Q: What surface does this minibinder cover on its target, a YqgF/RNase H-like domain-containing protein from Pentapetalae?

Target: MKYMKPANLFQELIKTNSRNRSRLLGLDVGDKYVGLAVSDVNNKIASPLSVLLRKKSNIDLMASDFELLISQLSLTGFVIGYPFDRQQRNSADAVQVKLFIDDLCKTGKLEGVRYTFWDECFTSKNVEFLLKPLNLHPVHYKTIMDKFAAVGILQGYLDFVNRSHTSESTK

Starting binder: MKKEEKEEYIEYLKEVIKNAQKILEKFEKAKDELKDVYPGDSDGGGYYYYIKSLVRLKKSILKDLEEELEEVEKEE

Modelled complex:
Amino acid sequence: MKYMKPANLFQELIKTNSRNRSRLLGLDVGDKYVGLAVSDVNNKIASPLSVLLRKKSNIDLMASDFELLISQLSLTGFVIGYPFDRQQRNSADAVQVKLFIDDLCKTGKLEGVRYTFWDECFTSKNVEFLLKPLNLHPVHYKTIMDKFAAVGILQGYLDFVNRSHTSESTK
Amino acid sequence: MKKEEKEEYIEYLKEVIKNAQKILEKFEKAKDELKDVYPGDSDGGGYYYYIKSLVRLKKSILKDLEEELEEVEKEE
């Protein structure tokens, strides 16, 4: 897997999207689960996709799932949530995201796949605050929390890069 | 799923959707009022940009709930 700066991944997306309708996958990498979101064909709106179980014993199966998603959804790359707080740069949360990427790279199944990091401005806390007034049943609440954490990450990225692109075009 | 349990779950979903719609309307109004306070705020550090992102997320959650209701209503 190849890291790219956020703007560089978006430029790759523009290049490939003129005919291919290329999309992005958003990842919320947790200790037990990886939440997935996908962008629409216009790369404006993120939607929930699924939640994968994360175990050391299943990293190869997970890499295969990503290969299938790349093919089925025509993915250009991954937008991976990362805690950019400078005091937390070497935190357990940041370390486990880097270990996850390293483990995927070691499978050899995702060579050439591009990714970037994005700040978790729409973290589980933001989804939690949005859900609290709805009085959801506990199981339903957890299901929505797991689905929408990745949406927040990917939507934040899409909003930023699309705004920056529009501003440059408008001058 | 028993018929009675399905009907209770449908009523639960309808009530949750109704509440989500009401809350979304309040967020939309607040967003529009913040836009007037911070006109032309494109720098991404503004409160308008943050509330706009929350509104989009609430819309996505509402859509997911509405799709769930449709699926449950289709099941026999």

A: A mostly helical face, where the target's L130, L131, L134, L136 and F148 offer hydrophobic surface among the polar N126, H140, K147 and D159. Two binder helices lie against it. All structures and binding outcomes here are computed, with nothing measured.

Q: Each step mutates the parent, the best binder so far. What comes of L57D, L65R and E68K in its second helix?

A: The variant ranks worse, with no reliable pose. In the parent, L57 rests on target L130, L65 grazes target I144 and H140, and E68 hydrogen-bonds to that histidine. A charge beside L130 may be costly, but the mutations cannot be separated.

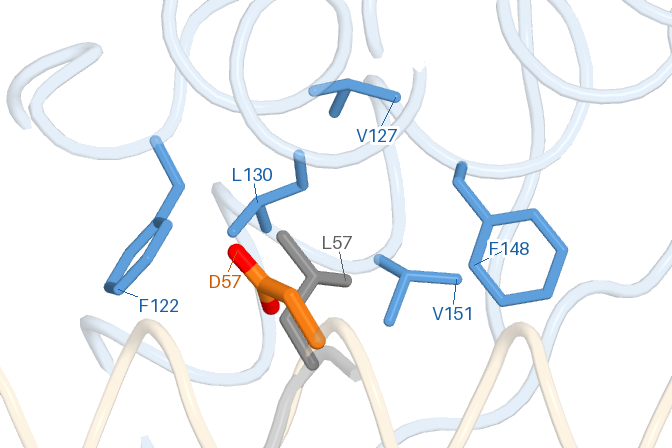
L57D, overlaid on the parent's pose near target V127, L130 and F148, with the old side chain gray, the new one orange and target residues blue. Throughout, dashed lines are the polar contacts of just the one model drawn; a bond that most other predictions lack is treated as absent in the text.

Q: And S53A with R56K, on the same helix?

A: This also ranks worse and cannot be placed confidently. R56 lies against target Q155 and forms a salt bridge with D159, which S53 brushes. Lysine keeps the charge, so the cause is unclear.

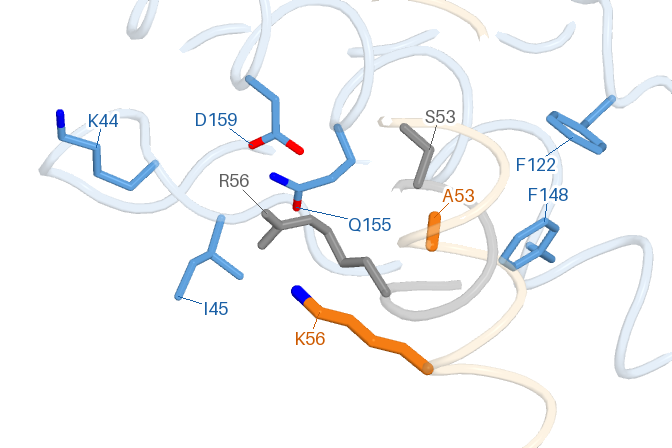
R56K and S53A near target F122, Q155 and D159.

Q: What about L54K, also in the second helix?

A: It ranks better and becomes the parent. Leucine only skims target L130, whereas lysine hydrogen-bonds to target N126, suggesting that a polar tip suits this spot. The gain comes although binder Y50 loses its own bond to N126, F27 leaves L130, and K58 loses its bond to L130's backbone.

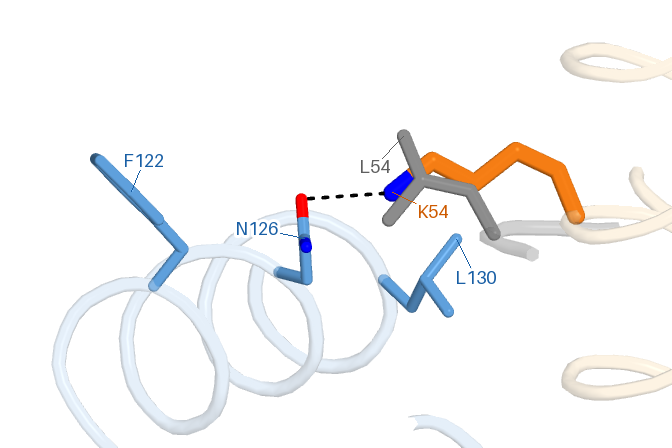
L54K beside target F122, N126 and L130.

Q: How does Y12V fare in the first helix?

A: Far worse, leaving no dependable pose. Tyrosine packs against target L136, H137 and H140, hydrogen-bonding to H140 and the backbone of H137. Valine has neither the reach nor the hydroxyl, which probably explains the drop.

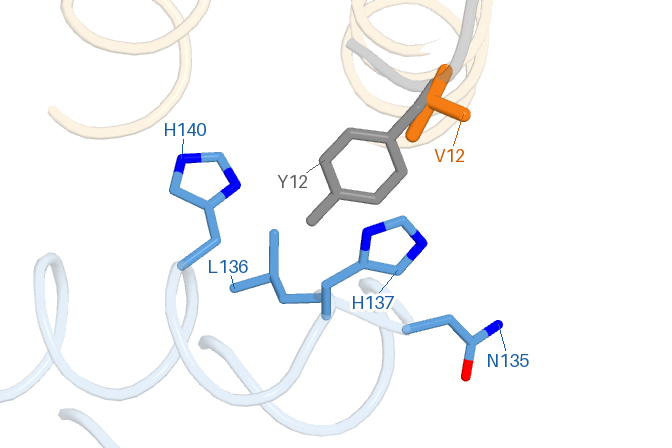
Y12V, overlaid on the parent's pose near target L136, H137 and H140.

Q: Suppose the second helix takes K54G, R56Y and K58E?

A: The ranking holds about level, so the parent stays. Glycine gives up the bond to target N126, and glutamate loosens the contact with L130. Tyrosine trades the D159 salt bridge for packing on target I45, Q155 and D159, while binder N19 engages target L134 and binder F27 meets target F129. Gains may offset losses.

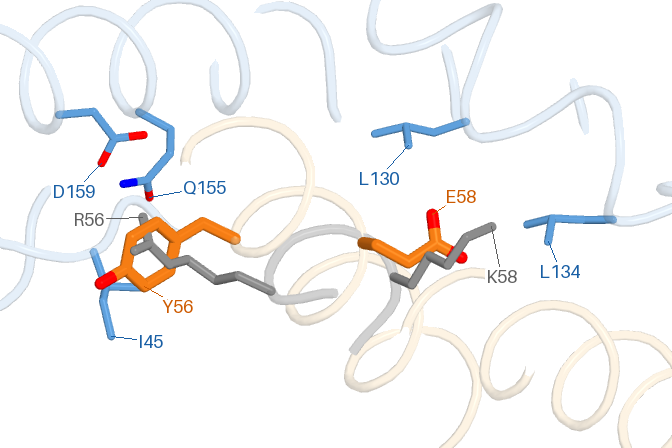
R56Y and K58E among target I45, L130, Q155 and D159.

Q: What happens with Y12V, V16G and I61L, across both helices?

A: They rank far worse, and the pose is uncertain. Besides Y12's contacts, the parent has V16 on target L136 and I61 on target L130, L131 and F148. Y12V is already damaging alone, so little can be said about the others.

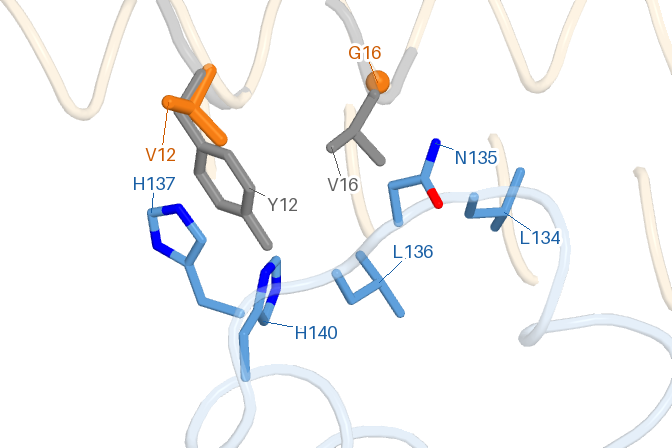
Y12V and V16G, overlaid on the parent's pose near target L134, L136 and H140.

Q: And Y12M, D64E and L65V?

A: That combination ranks far worse, without a trustworthy pose. Methionine cannot reproduce tyrosine's hydrogen bonding, a plausible cause. But D64, which pairs with target K147 and touches F148, also changes, as does the lightly engaged L65.

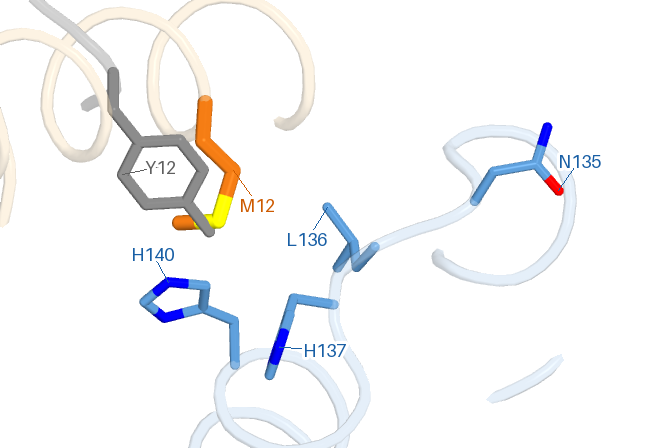
Y12M near target L136, H137 and H140.

Q: Where do K54R and E68L leave the binder?

A: Ranked far worse, with its placement unresolved. In the parent, K54 bonds to target N126 and E68 to target H140. Arginine can still donate hydrogen bonds while leucine makes none through its side chain, so E68L is the likelier, though unproven, cause.

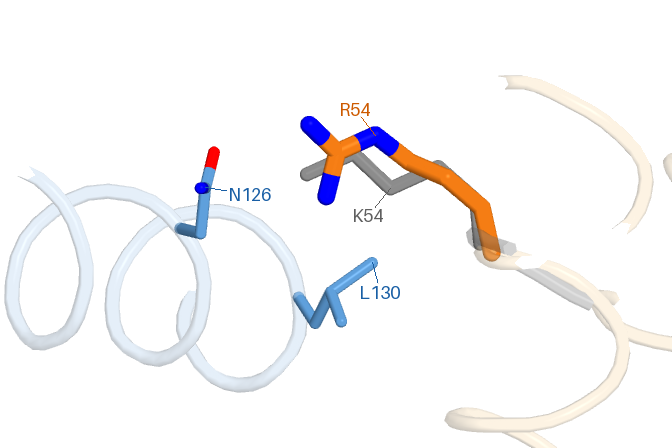
K54R, overlaid on the parent's pose near target N126 and L130.

Q: What of L13T and A20I in the first helix, with R56I?

A: The result ranks far worse, and no convincing pose emerges. L13 skims target H140, A20 sits against L134, and R56 pairs with D159. Isoleucine might crowd alanine's spot, and losing the salt bridge might contribute, although R56Y is tolerated in other company.

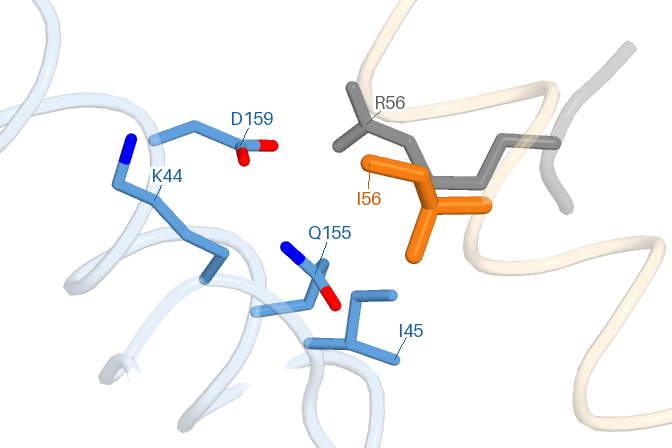
R56I near target I45, Q155 and D159.

Q: How about N19R in the first helix and K58G in the second?

A: The pair ranks better and is carried forward. Asparagine only grazes target L134; the longer arginine packs against it and hydrogen-bonds to its backbone. Glycine relinquishes most of the contact with target L130, while binder F27, R56 and L57 gain packing on target F129, Q155 and N126, respectively. Arginine's reach may help, but it is not tested alone.

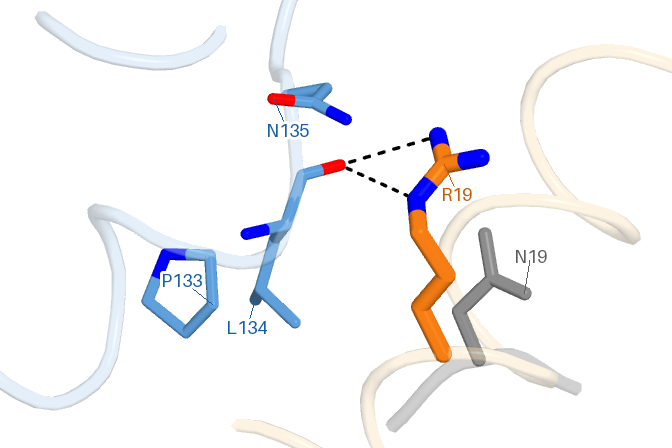
N19R beside target P133, L134 and N135.

Q: What do Y50N, R56K and L57I do to the second helix?

A: Together they rank better, making a new parent. Lysine keeps the salt bridge to target D159 and packs along I45, Q155 and D159. Isoleucine retains target L130, exchanging N126 and V127 for Q155, while position 50 still just brushes N126. Binder S53 gains a hydrogen bond to D159, and Y49 meets target R163. Since R56K earlier ranks worse alongside S53A, its setting seems to matter.

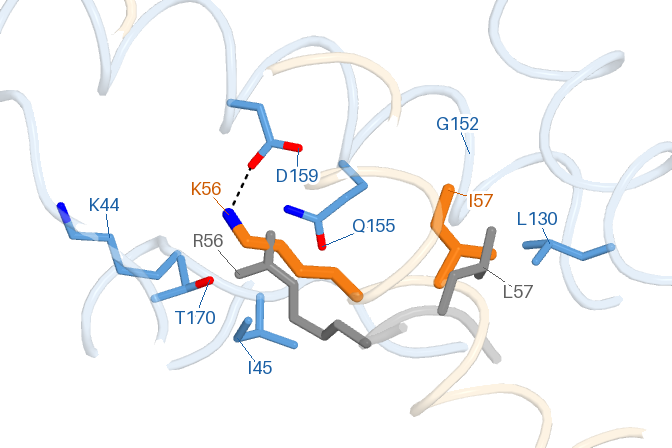
L57I and R56K among target I45, L130, Q155 and D159.

Q: And Y12H with E68Q?

A: Those rank far worse. Histidine still packs on target L136 and H137 but loses tyrosine's hydrogen bonds and its contact with H140. Glutamine only skims H140, so both mutations loosen the modelled hold on that target residue.

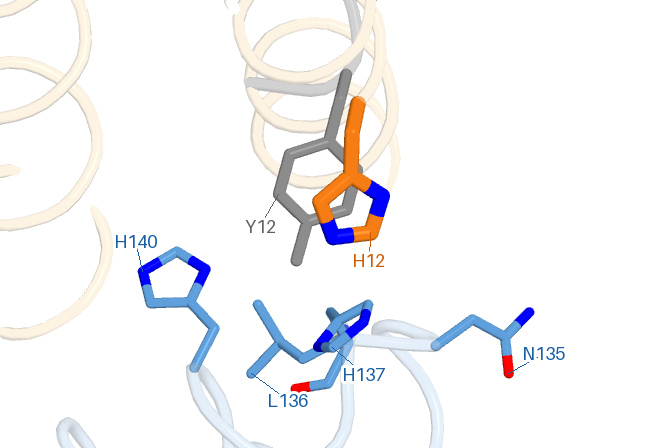
Y12H near target L136, H137 and H140.

Q: What follows from F27L in the first helix, plus Y49H and S53T in the second?

A: The design ranks better, and all are kept. Leucine stays on target F129 but leaves L130, histidine preserves the packing on R163, and threonine preserves the hydrogen bond to D159. With so little changed, the contacts do not explain the gain.

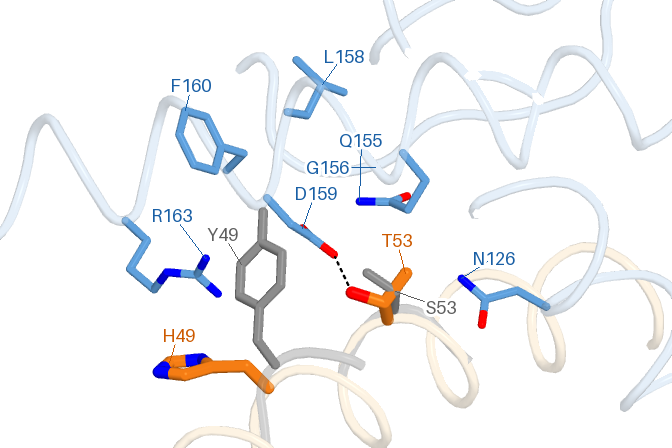
S53T and Y49H near target Q155, D159 and R163.

Q: How do I57L and L65T compare?

A: They rank worse. Position 57 shifts off target L130 toward N126 and G152, keeping V151 and Q155, and threonine loses L65's light touch on target L134, H140 and I144. Binder A20 also leaves L134, and E68 loses its bond to H140. The binder may be seated less snugly.

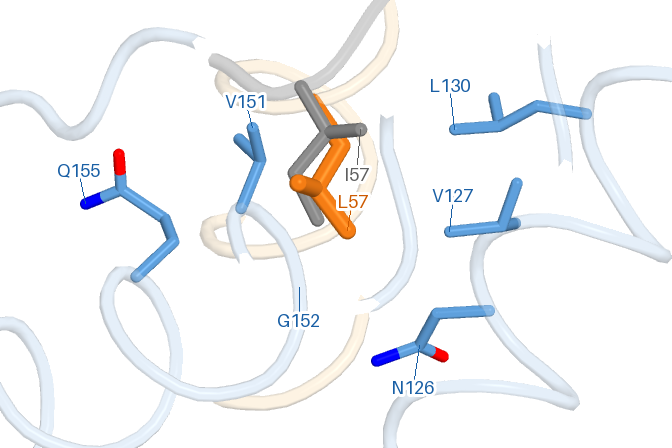
I57L among target N126, L130, V151 and Q155.

Q: What about K31R in the first helix and G46A in the second?

A: This variant ranks better and takes over as parent. Neither position steadily touches the target, before or after. Binder R19 gains packing on target N135, and N50 replaces K54 in bonding to target N126. Alanine favors helices more than glycine does, so the benefit could be indirect.

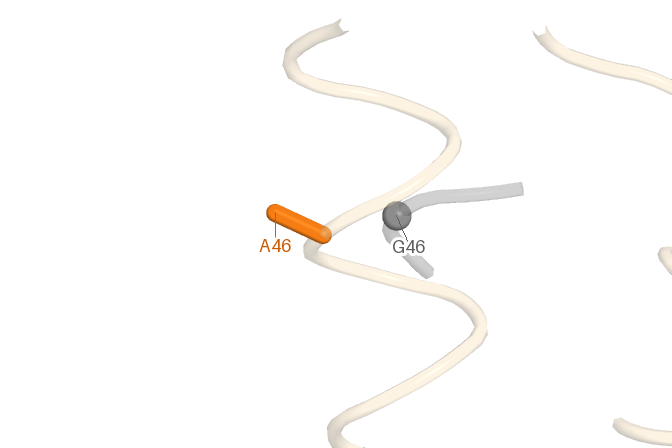
G46A, with no target residue close enough to draw.

Q: Does D64Y, in the second helix, alter the ranking?

A: It ranks about the same and is not kept. Aspartate's salt bridge to target K147 disappears, while tyrosine continues packing on K147 and F148 and adds I144. The broader ring apparently compensates for the lost charge pair.

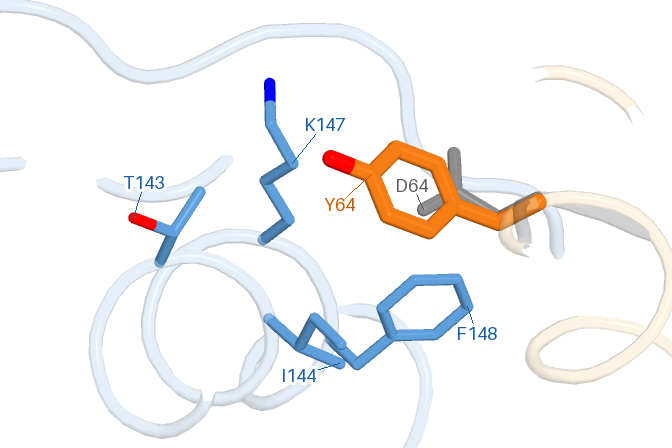
D64Y beside target I144, K147 and F148.

Q: And Y12F with E68L?

A: The pair ranks far worse. Phenylalanine, lacking the hydroxyl, merely grazes the target from N135 to H137 and at H140. Leucine makes no lasting contact, so both bonds to H140 vanish, and binder R19 leaves N135. Hydrophobic surface alone seems insufficient here.

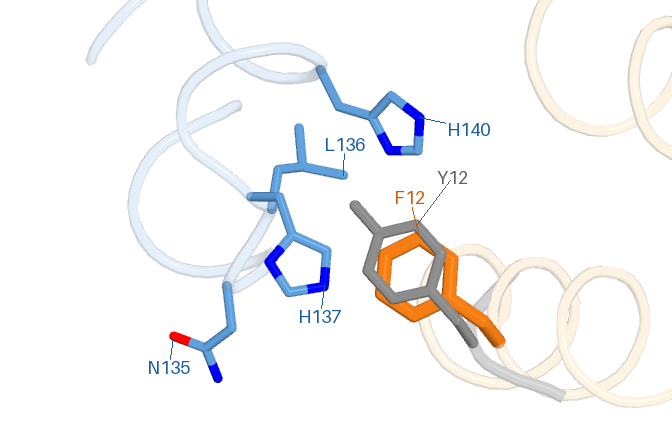
Y12F near target N135, L136, H137 and H140.

Q: What about K52R, S60V and D64Y in the second helix?

A: The ranking is essentially unchanged, and the parent remains. Position 52 stays clear of the target. Valine turns serine's faint contacts into packing on target S47 and F148, and tyrosine again swaps the K147 salt bridge for I144 contact. The added packing brings no clear predicted benefit.

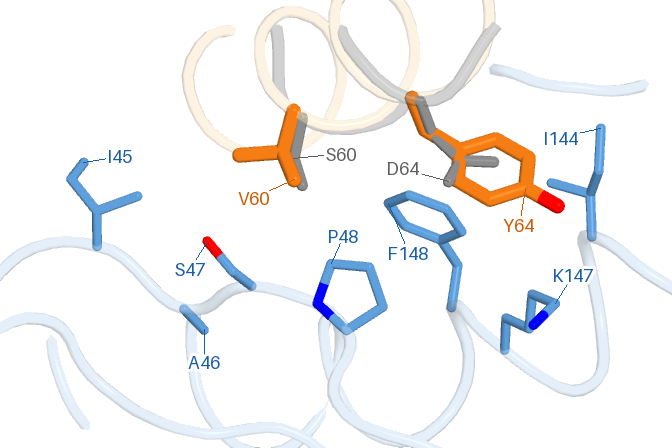
D64Y and S60V near target S47, I144, K147 and F148.

Q: Which design is best overall, and what does this target want?

A: The parent produced by K31R and G46A, which ranks far better than the start and has a confidently predicted interface.

Final binder: MKKEEKEEYIEYLKEVIKRAQKILEKLEKARDELKDVYPGDSDGGAYYHNIKTKVKIGKSILKDLEEELEEVEKEE

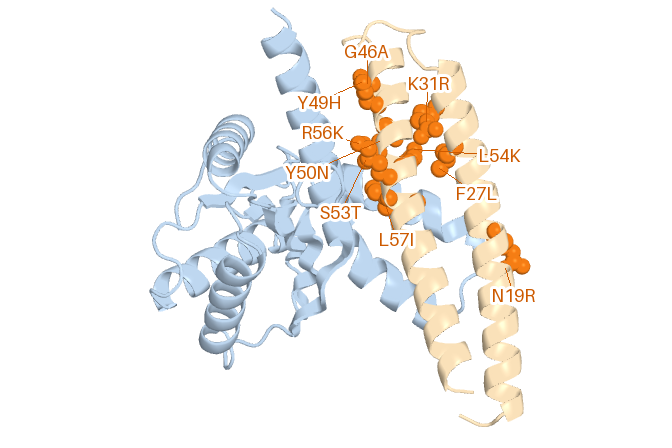
The final complex, target pale blue and binder pale orange, with side chains that differ from the start as orange spheres.

The predictions favor tyrosine at binder position 12, packing and hydrogen-bonding around target H137 and H140, with E68 also bonding to H140. Every variant replacing either ranks worse, though only Y12's importance is isolated.

They also favor nonpolar side chains over the hydrophobic surface: binder V16, A20, I23 and L27 along target L136, L134, P133 and F129, and I57 and I61 on target L130, with I61 reaching L131 and F148. Around these, the best design uses polar groups: R19 to the backbone of target L134, N50 and K54 at target N126, and T53 and K56 at target D159. Position 64 accepts aspartate or tyrosine.

The predictions argue against removing the hydrogen bonds to target H140 and, more tentatively, against a charge at binder position 57 or extra bulk at 20.